# Designing a Nanobody Against a DUF6221 Family Protein

The target is a DUF6221 family protein from *Aquipuribacter hungaricus*.

Target sequence: MVQRGASLPEQAGPGMVPLDRFVAARLDEDPVTSARERAEAEVKRHLLAAHARTRPFTVHRAGYEFALRVVAGIWADHPDYDPTWRP

Starting nanobody, numbered sequentially along the chain: QVQLAESGGGLVQPGGSLRLSCSASGGIYPIFYMGWYRQAPGKQRELVASIRMAGPPDTNYADSVKGRFTISRDNVEKRVYLEMNNLKPEDTAVYYCNAIDIFEVYWGQGTQVTVSS

Here is the predicted structure of the unmutated complex.
Amino acid sequence: MVQRGASLPEQAGPGMVPLDRFVAARLDEDPVTSARERAEAEVKRHLLAAHARTRPFTVHRAGYEFALRVVAGIWADHPDYDPTWRP
Amino acid sequence: QVQLAESGGGLVQPGGSLRLSCSASGGIYPIFYMGWYRQAPGKQRELVASIRMAGPPDTNYADSVKGRFTISRDNVEKRVYLEMNNLKPEDTAVYYCNAIDIFEVYWGQGTQVTVSS
């Protein structure tokens, strides 16, 4: 039986979307039609994966979060984009 | 580089409360985490509480202080606070603020907290 009512993350307002979820969502939405576009998306997914393996409250996590802020700039016009992410 | 200024320590009776404050200034890169560690005589420095400064304010507490201590932040001022309630003699220590950017961990000079009757 499929679980009904599994909730999507609620958006409480601007700036409440975690950076890594924002980037992951944008990558899932992007059409990729060429080998180069696929490779570029894979680079960004590798950064997400590396970020996920770091422990919070460390220099390593901070470094990957900074890198993800740079990547998020690709979608700076998106309504969920948080301007405080700008480097 | 990044300079940390701590305040709010002192002498308090068991069961009492104190509020520590720490501000970060200087540096080129964003501060991603700030927090508090403590060191009692003859013991190693240990985590008390940490909070994310960049993004949602996720927190991390040592088990020994959960329910009694609360960390909070002011992102605009680059400041972190530690509200310490129901203080016990075993909380006696020098409390150090720290901050983490993408390259370094920075430490304050420490502030003494003494819980004694």

All structures and binding effects described here are computed rather than measured.

## 1. Y33D and D101T

The binder's Tyr33, in CDR1, lies against target Phe57 and Arg61 and hydrogen-bonds to the Phe57 backbone; Asp101 in CDR3 grazes target Val59 and Ala62. With Y33D and D101T, predicted binding stays about level, and the starting design remains the incumbent. Asp33 keeps only the Phe57 packing, but binder Arg52 and Ile100 now reach that ring, perhaps compensating.

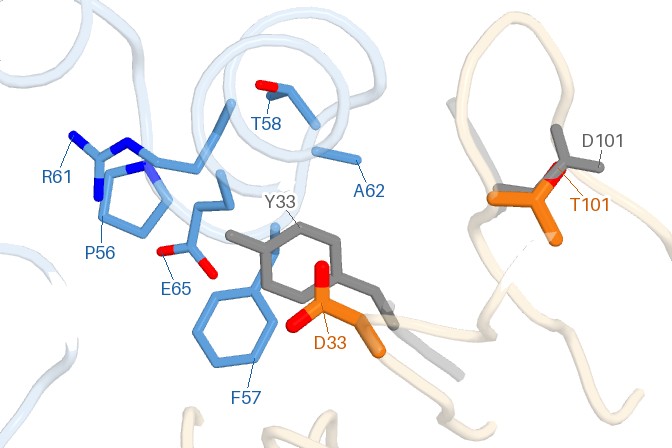
Y33D and D101T near target Phe57, Arg61 and Ala62, with old side chains gray, new ones orange and target residues blue. Each close-up shows one of several predicted models, with close polar atoms joined by dashes; some don't hold up in repeat predictions, and the text doesn't count them.

## 2. F32Y, Y33I and V105F

Beside Tyr33, the binder's Phe32 covers Ala62, Glu65, Phe66 and Arg69 on a target helix, while Val105 in CDR3 brushes target Val59. Prediction places this mutant far below the incumbent. No reliable complex emerges, so the cause cannot be traced.

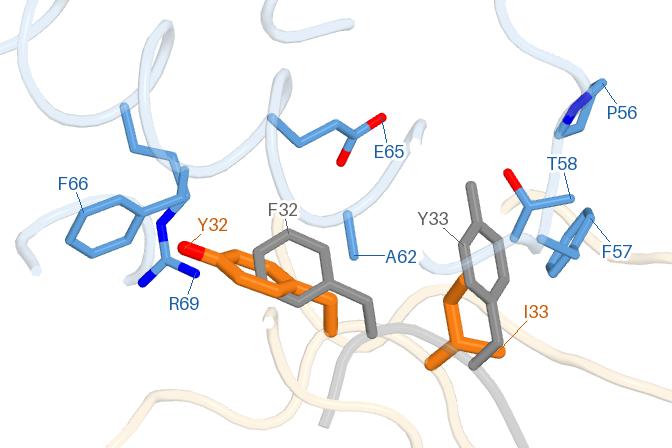
F32Y and Y33I near target Phe57, Glu65 and Phe66.

## 3. F32I and D58V

This mutant replaces the binder's helix-covering Phe32 and, in CDR2, Asp58, which skims target Phe57. Introducing the pair decreases predicted affinity. The binding geometry is uncertain, and either substitution could be responsible.

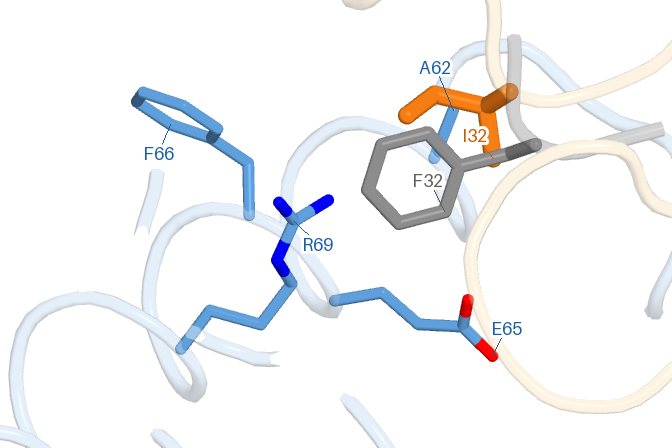
F32I beside target Ala62, Glu65, Phe66 and Arg69.

## 4. F32I and D58A

The same binder positions change, now with a smaller alanine near target Phe57. The modelled hold is looser, again without a dependable pose. Both F32I mutants also discard Asp58, so the ring and the carboxylate cannot be judged separately.

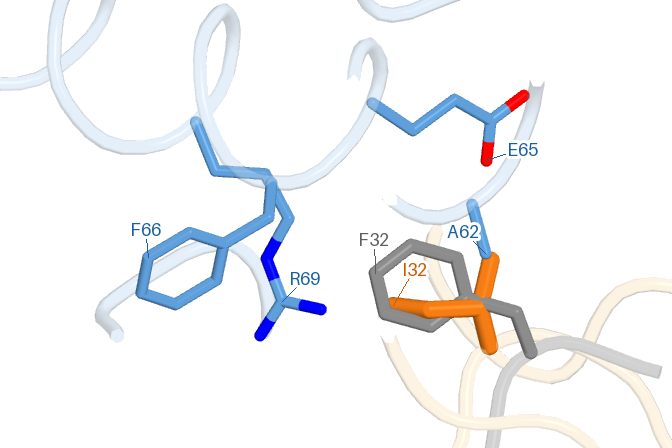
F32I facing target Ala62, Glu65, Phe66 and Arg69.

## 5. S50M and E104K

Ser50 in CDR2 meets target Phe57, and Glu104 in CDR3 grazes target Val59. The mutant is predicted to grip more tightly and becomes the incumbent. Both positions keep their partners. Methionine plausibly offers the aromatic ring more nonpolar surface, although the charge reversal may also contribute.

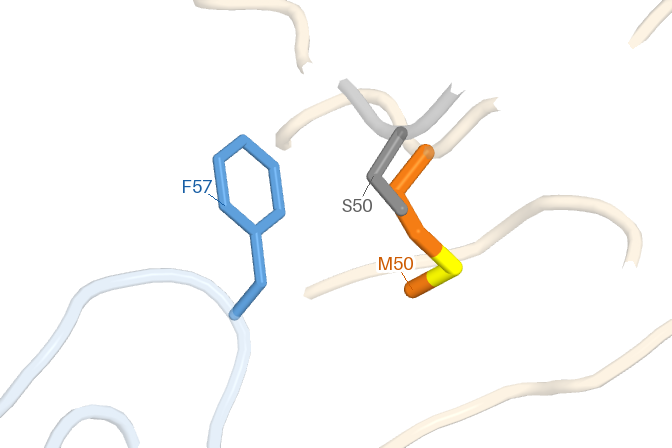
S50M beside target Phe57.

## 6. Y29S, P30H and F32S

In the incumbent's CDR1, Tyr29, Pro30 and Phe32 all rest on target Phe66. With these substitutions, predicted binding goes down. His30 still meets that ring, but Ser29 has no lasting contact and Ser32 reaches only target Ala62. Lost nonpolar cover probably outweighs a new hydrogen bond from binder Tyr33 to target Glu65.

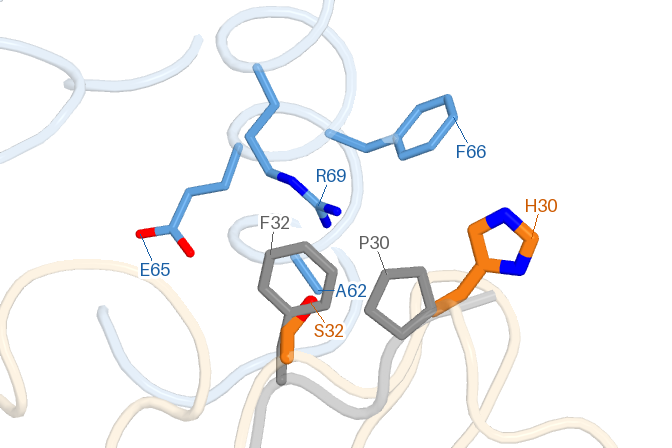
F32S and P30H near target Ala62 and Phe66.

## 7. M50L and D58W

The binder's Met50 presses on target Phe57, which its Asp58 scarcely reaches. Computation places the mutant below the incumbent. Yet binder Leu50, Trp58 and Ile100 all lie against that ring, so the contacts do not explain the loss.

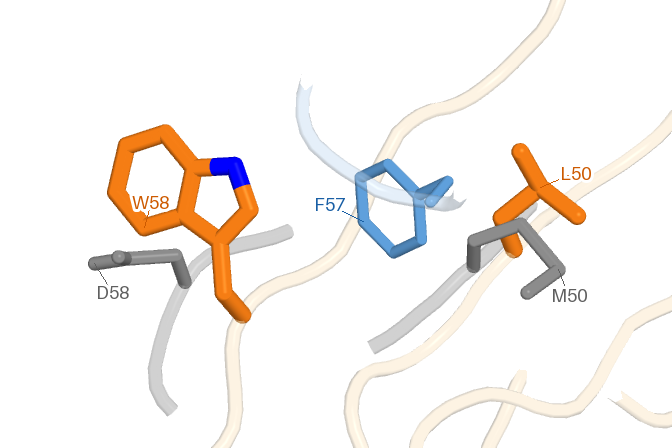
D58W and M50L around target Phe57.

## 8. Y33W and F103N

The binder's Tyr33 rests on target Phe57, and Phe103 in CDR3 brushes target Val59. Introducing these substitutions greatly decreases predicted affinity. No trustworthy pose remains; tryptophan may be too bulky here, though its effect is not isolated.

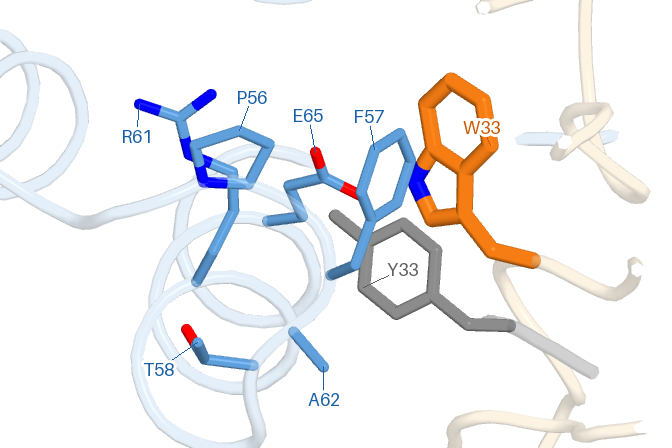
Y33W near target Phe57, Arg61 and Glu65.

## 9. I51F and I100N

Ile51 in CDR2 skims target Phe57, whereas Ile100 in CDR3 sits against target Thr58 and Val59. The mutant's modelled hold is far looser, and its placement is unresolved. A polar amide may suit the valine surface poorly, or the larger Phe51 may disturb the binder itself.

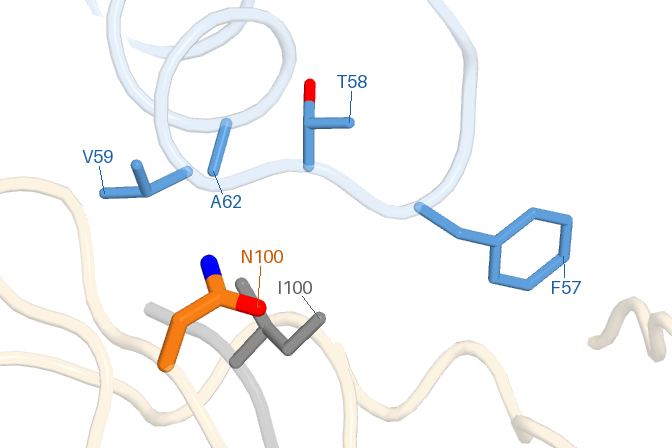
I100N near target Thr58 and Val59.

## 10. M50I and R52L

In CDR2, Met50 touches target Phe57 and Arg52 forms a salt bridge with target Glu65. The mutant is expected to grip about as tightly, so the incumbent stays. Ile50 retains the ring contact, while Leu52 gives up the bridge. New contacts may compensate: binder Ala54 and Gly55 reach target Thr84, and binder Pro56 meets target Gly15.

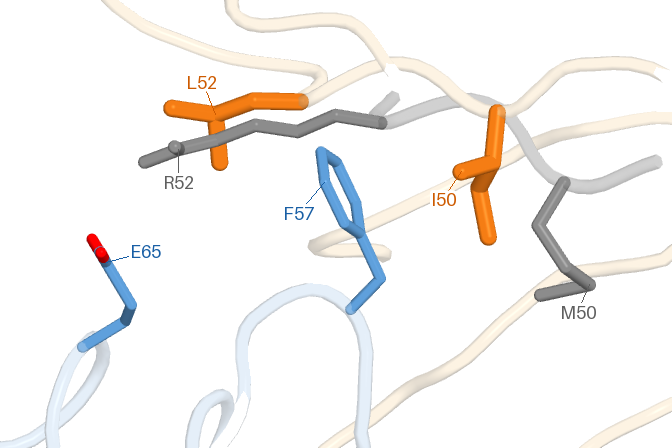
R52L and M50I near target Phe57 and Glu65.

## 11. D101T and F103T

The binder's Asp101 and Phe103 both graze target Val59. With threonine at each, predicted binding stays about level, and neither is kept. Their contacts remain marginal, suggesting undemanding positions, although binder Tyr33 gains a hydrogen bond to target Glu65.

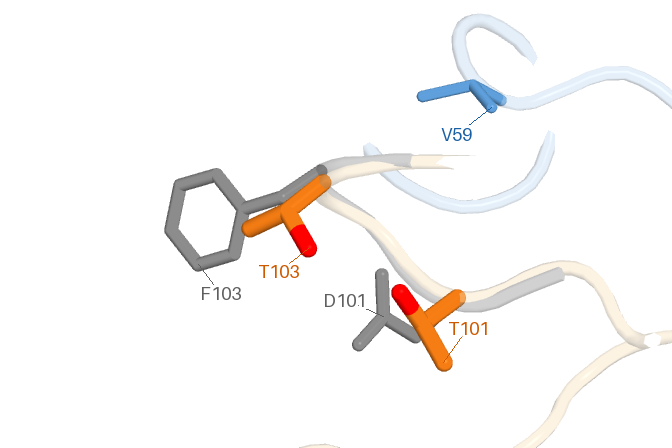
D101T and F103T near target Val59.

## 12. Y29G and I100Y

The binder's Tyr29 leans on target Phe66, and its Ile100 on target Thr58 and Val59. Prediction places the mutant far below the incumbent, with no credible pose. Together with I100N, this suggests that position 100 prefers a compact aliphatic side chain, though both mutants carry another substitution.

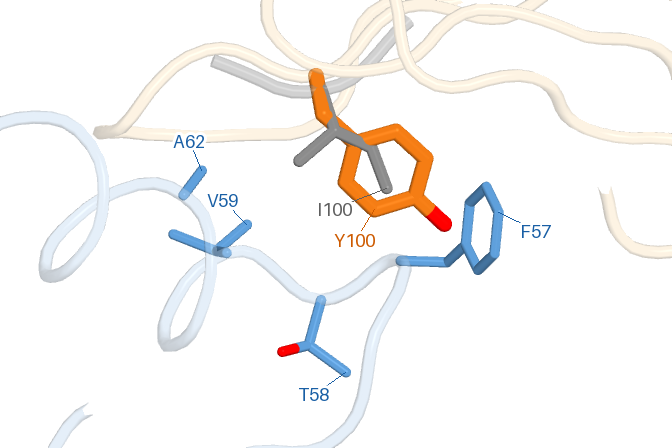
I100Y near target Thr58, Val59 and Ala62.

## 13. Y33F, A54G and I102M

The binder's Tyr33 touches target Phe57, Ala54 in CDR2 skims target Glu65 and Arg69, and Ile102 in CDR3 covers target Ala62, Gly63 and Phe66. Introducing these substitutions increases predicted affinity, giving a new incumbent.

Phe33 contacts target Arg61 and Ala62 as well as Phe57, Met102 keeps only target Phe66, and Gly54 brushes target Thr84. Binder Pro56 gains target Val17 and Pro18, although binder Arg52 nears the like-charged Arg61. Losing the hydroxyl may seat the ring better, and glycine may let CDR2 shift, but the credit cannot be divided.

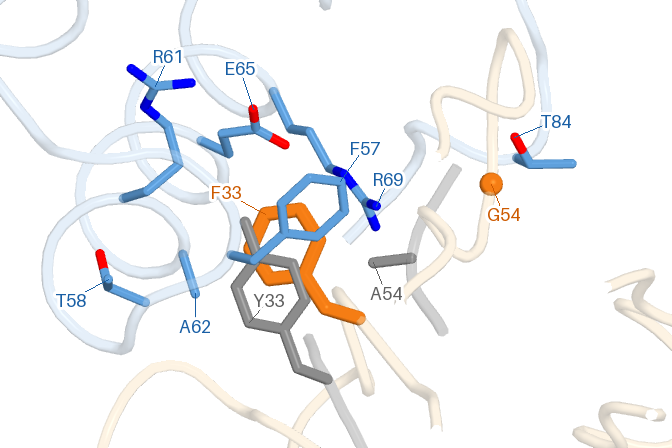
Y33F and A54G near target Phe57, Arg61, Ala62 and Thr84.

## 14. P56A, D101T and F103I

Pro56 in CDR2 lies along the target loop from Gly15 to Pro18, while binder Asp101 and Phe103 graze target Val59. The mutant's modelled hold is about the same, and the incumbent stands. Ala56 keeps only Pro18 and the CDR3 pair stays peripheral, so broad contact with this loop appears dispensable.

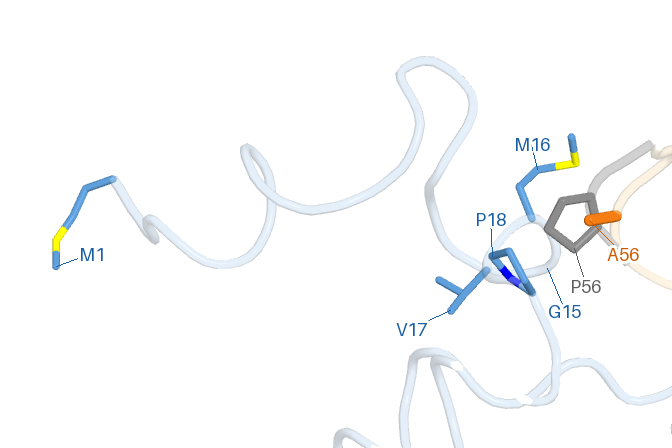
P56A beside target Gly15, Met16, Val17 and Pro18.

## 15. F33W and G55M

The binder's Phe33 sits against target Phe57, Arg61 and Ala62, and Gly55 in CDR2 skims target Gly15, Asp82, Thr84 and Trp85. The mutant is predicted to grip far less tightly.

Met55 meets target Gly15 and Asp82 and makes a backbone hydrogen bond to Trp85. However, Trp33 retains only target Phe57, and binder Ile100 leaves target Thr58 and Val59 for that same ring. As with Y33W, added bulk may unseat the central contacts.

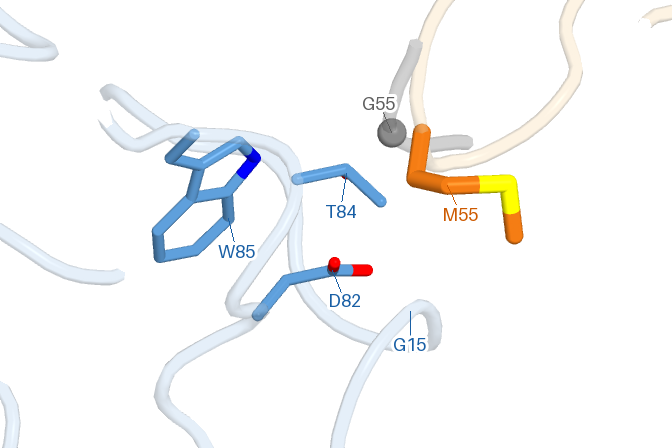
G55M near target Gly15, Asp82, Thr84 and Trp85.

## 16. F32I and M102Q

The binder's Phe32 spans target Ala62, Glu65, Phe66 and Arg69, and its Met102 also touches Phe66. With this pair, predicted binding goes up, and the mutant becomes the incumbent.

Ile32 releases target Phe66, but binder Gln102 stays on that ring and Pro30 joins it, while binder Arg52 gains packing against target Glu65. The contrast with mutants 3 and 4 suggests that isoleucine's value depends on its neighbors, or that losing Asp58 caused those setbacks.

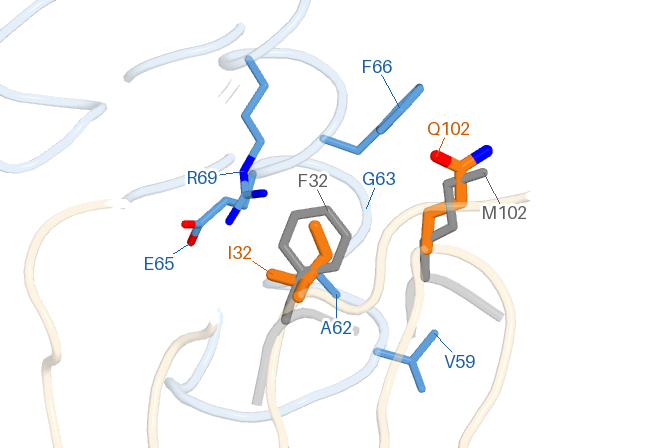
F32I and M102Q near target Ala62, Glu65, Phe66 and Arg69.

## 17. Q102M and V105N

The binder's Gln102 rests on target Phe66, and its Val105 brushes target Val59. Computation places the mutant above the incumbent, which it replaces. The restored Met102 keeps the ring contact, joined by binder Tyr29, and Asn105 remains marginal. Binder Pro56 loses target Gly15, and binder Arg52 approaches the like-charged target Arg69. Methionine may suit an aromatic surface better than an amide does, but V105N could also contribute.

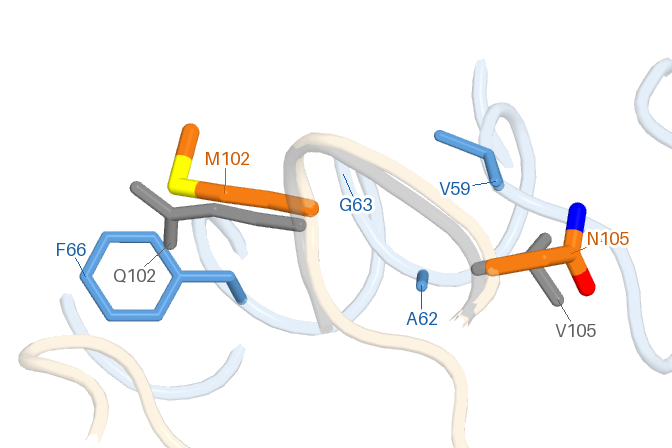
Q102M and V105N near target Val59 and Phe66.

## 18. P56N and P57I

In CDR2, Pro56 touches target Val17 and Pro18, while Pro57 has no lasting partner. Introducing these substitutions increases predicted affinity, and both are carried forward. Asn56 keeps only target Pro18, and Ile57 stays unengaged, so direct contacts do not explain the gain. Removing the rigid prolines may relax the loop, as binder Arg52 no longer sits near the positive target Arg61.

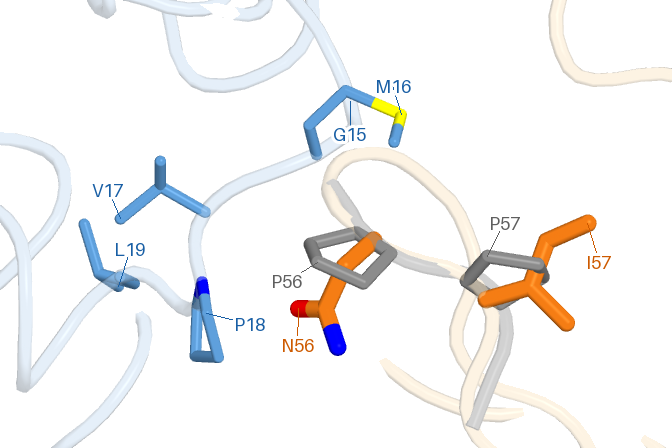
P56N and P57I near target Val17 and Pro18.

## 19. R52K and D101E

The binder's Arg52 lies against target Glu65 in a salt bridge, close to target Arg69; its Asp101 grazes target Val59 and Ala62. The mutant's modelled hold is looser. Lys52 keeps the bridge and escapes the like charge but loses the packing, while Glu101 stays peripheral. Since leucine was tolerated earlier, side-chain fit may matter more than charge here, though D101E could share the blame.

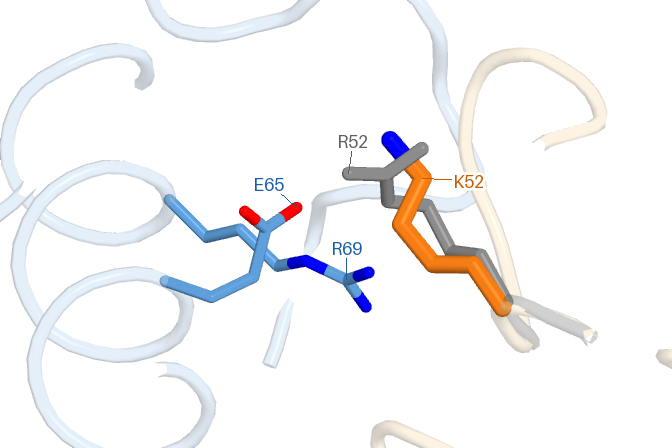
R52K near target Glu65 and Arg69.

## What the target wants from a binder

Mutant 18 is the best design, with predicted binding far better than at the start and a confidently modelled interface. It carries F32I, Y33F, S50M, A54G, P56N, P57I, I102M, E104K and V105N.

Final sequence: QVQLAESGGGLVQPGGSLRLSCSASGGIYPIIFMGWYRQAPGKQRELVAMIRMGGNIDTNYADSVKGRFTISRDNVEKRVYLEMNNLKPEDTAVYYCNAIDMFKNYWGQGTQVTVSS

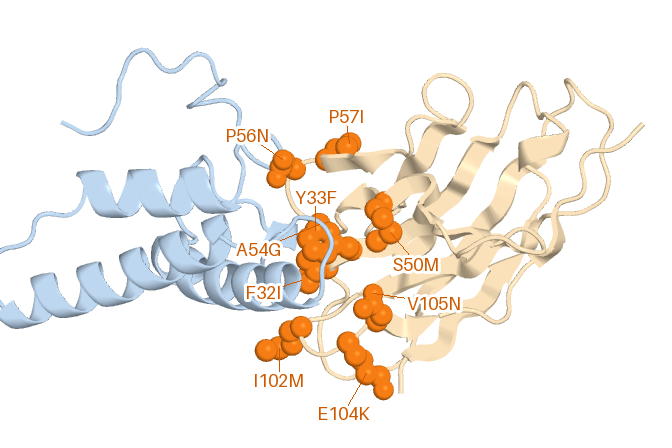
The final complex, with the target pale blue, the binder pale orange and side chains that differ from the start as orange spheres.

The predictions favor nonpolar cover for the target's Phe57 and Phe66. Binder Phe33 and Met50 meet the first, assisted by Asp58 and framework Asn60, while binder Pro30 and Met102 meet the second. The favored design also sets a sizable hydrophobic residue, Ile32, against the target helix, and the compact Ile100 against target Thr58 and Val59.

In CDR2, the predictions favor Arg52 both packing and pairing with target Glu65. Binder Met53 and Gly55 add backbone hydrogen bonds to target Arg69 and Thr84, respectively, and binder Asn56 touches target Pro18.

Because substitutions come in groups, the cautions are inferences. The predictions argue against tryptophan at binder position 33, asparagine or tyrosine at 100, small polar residues at both 29 and 32, and replacing Asp58. They favor preserving the central fit over adding contacts at its edge.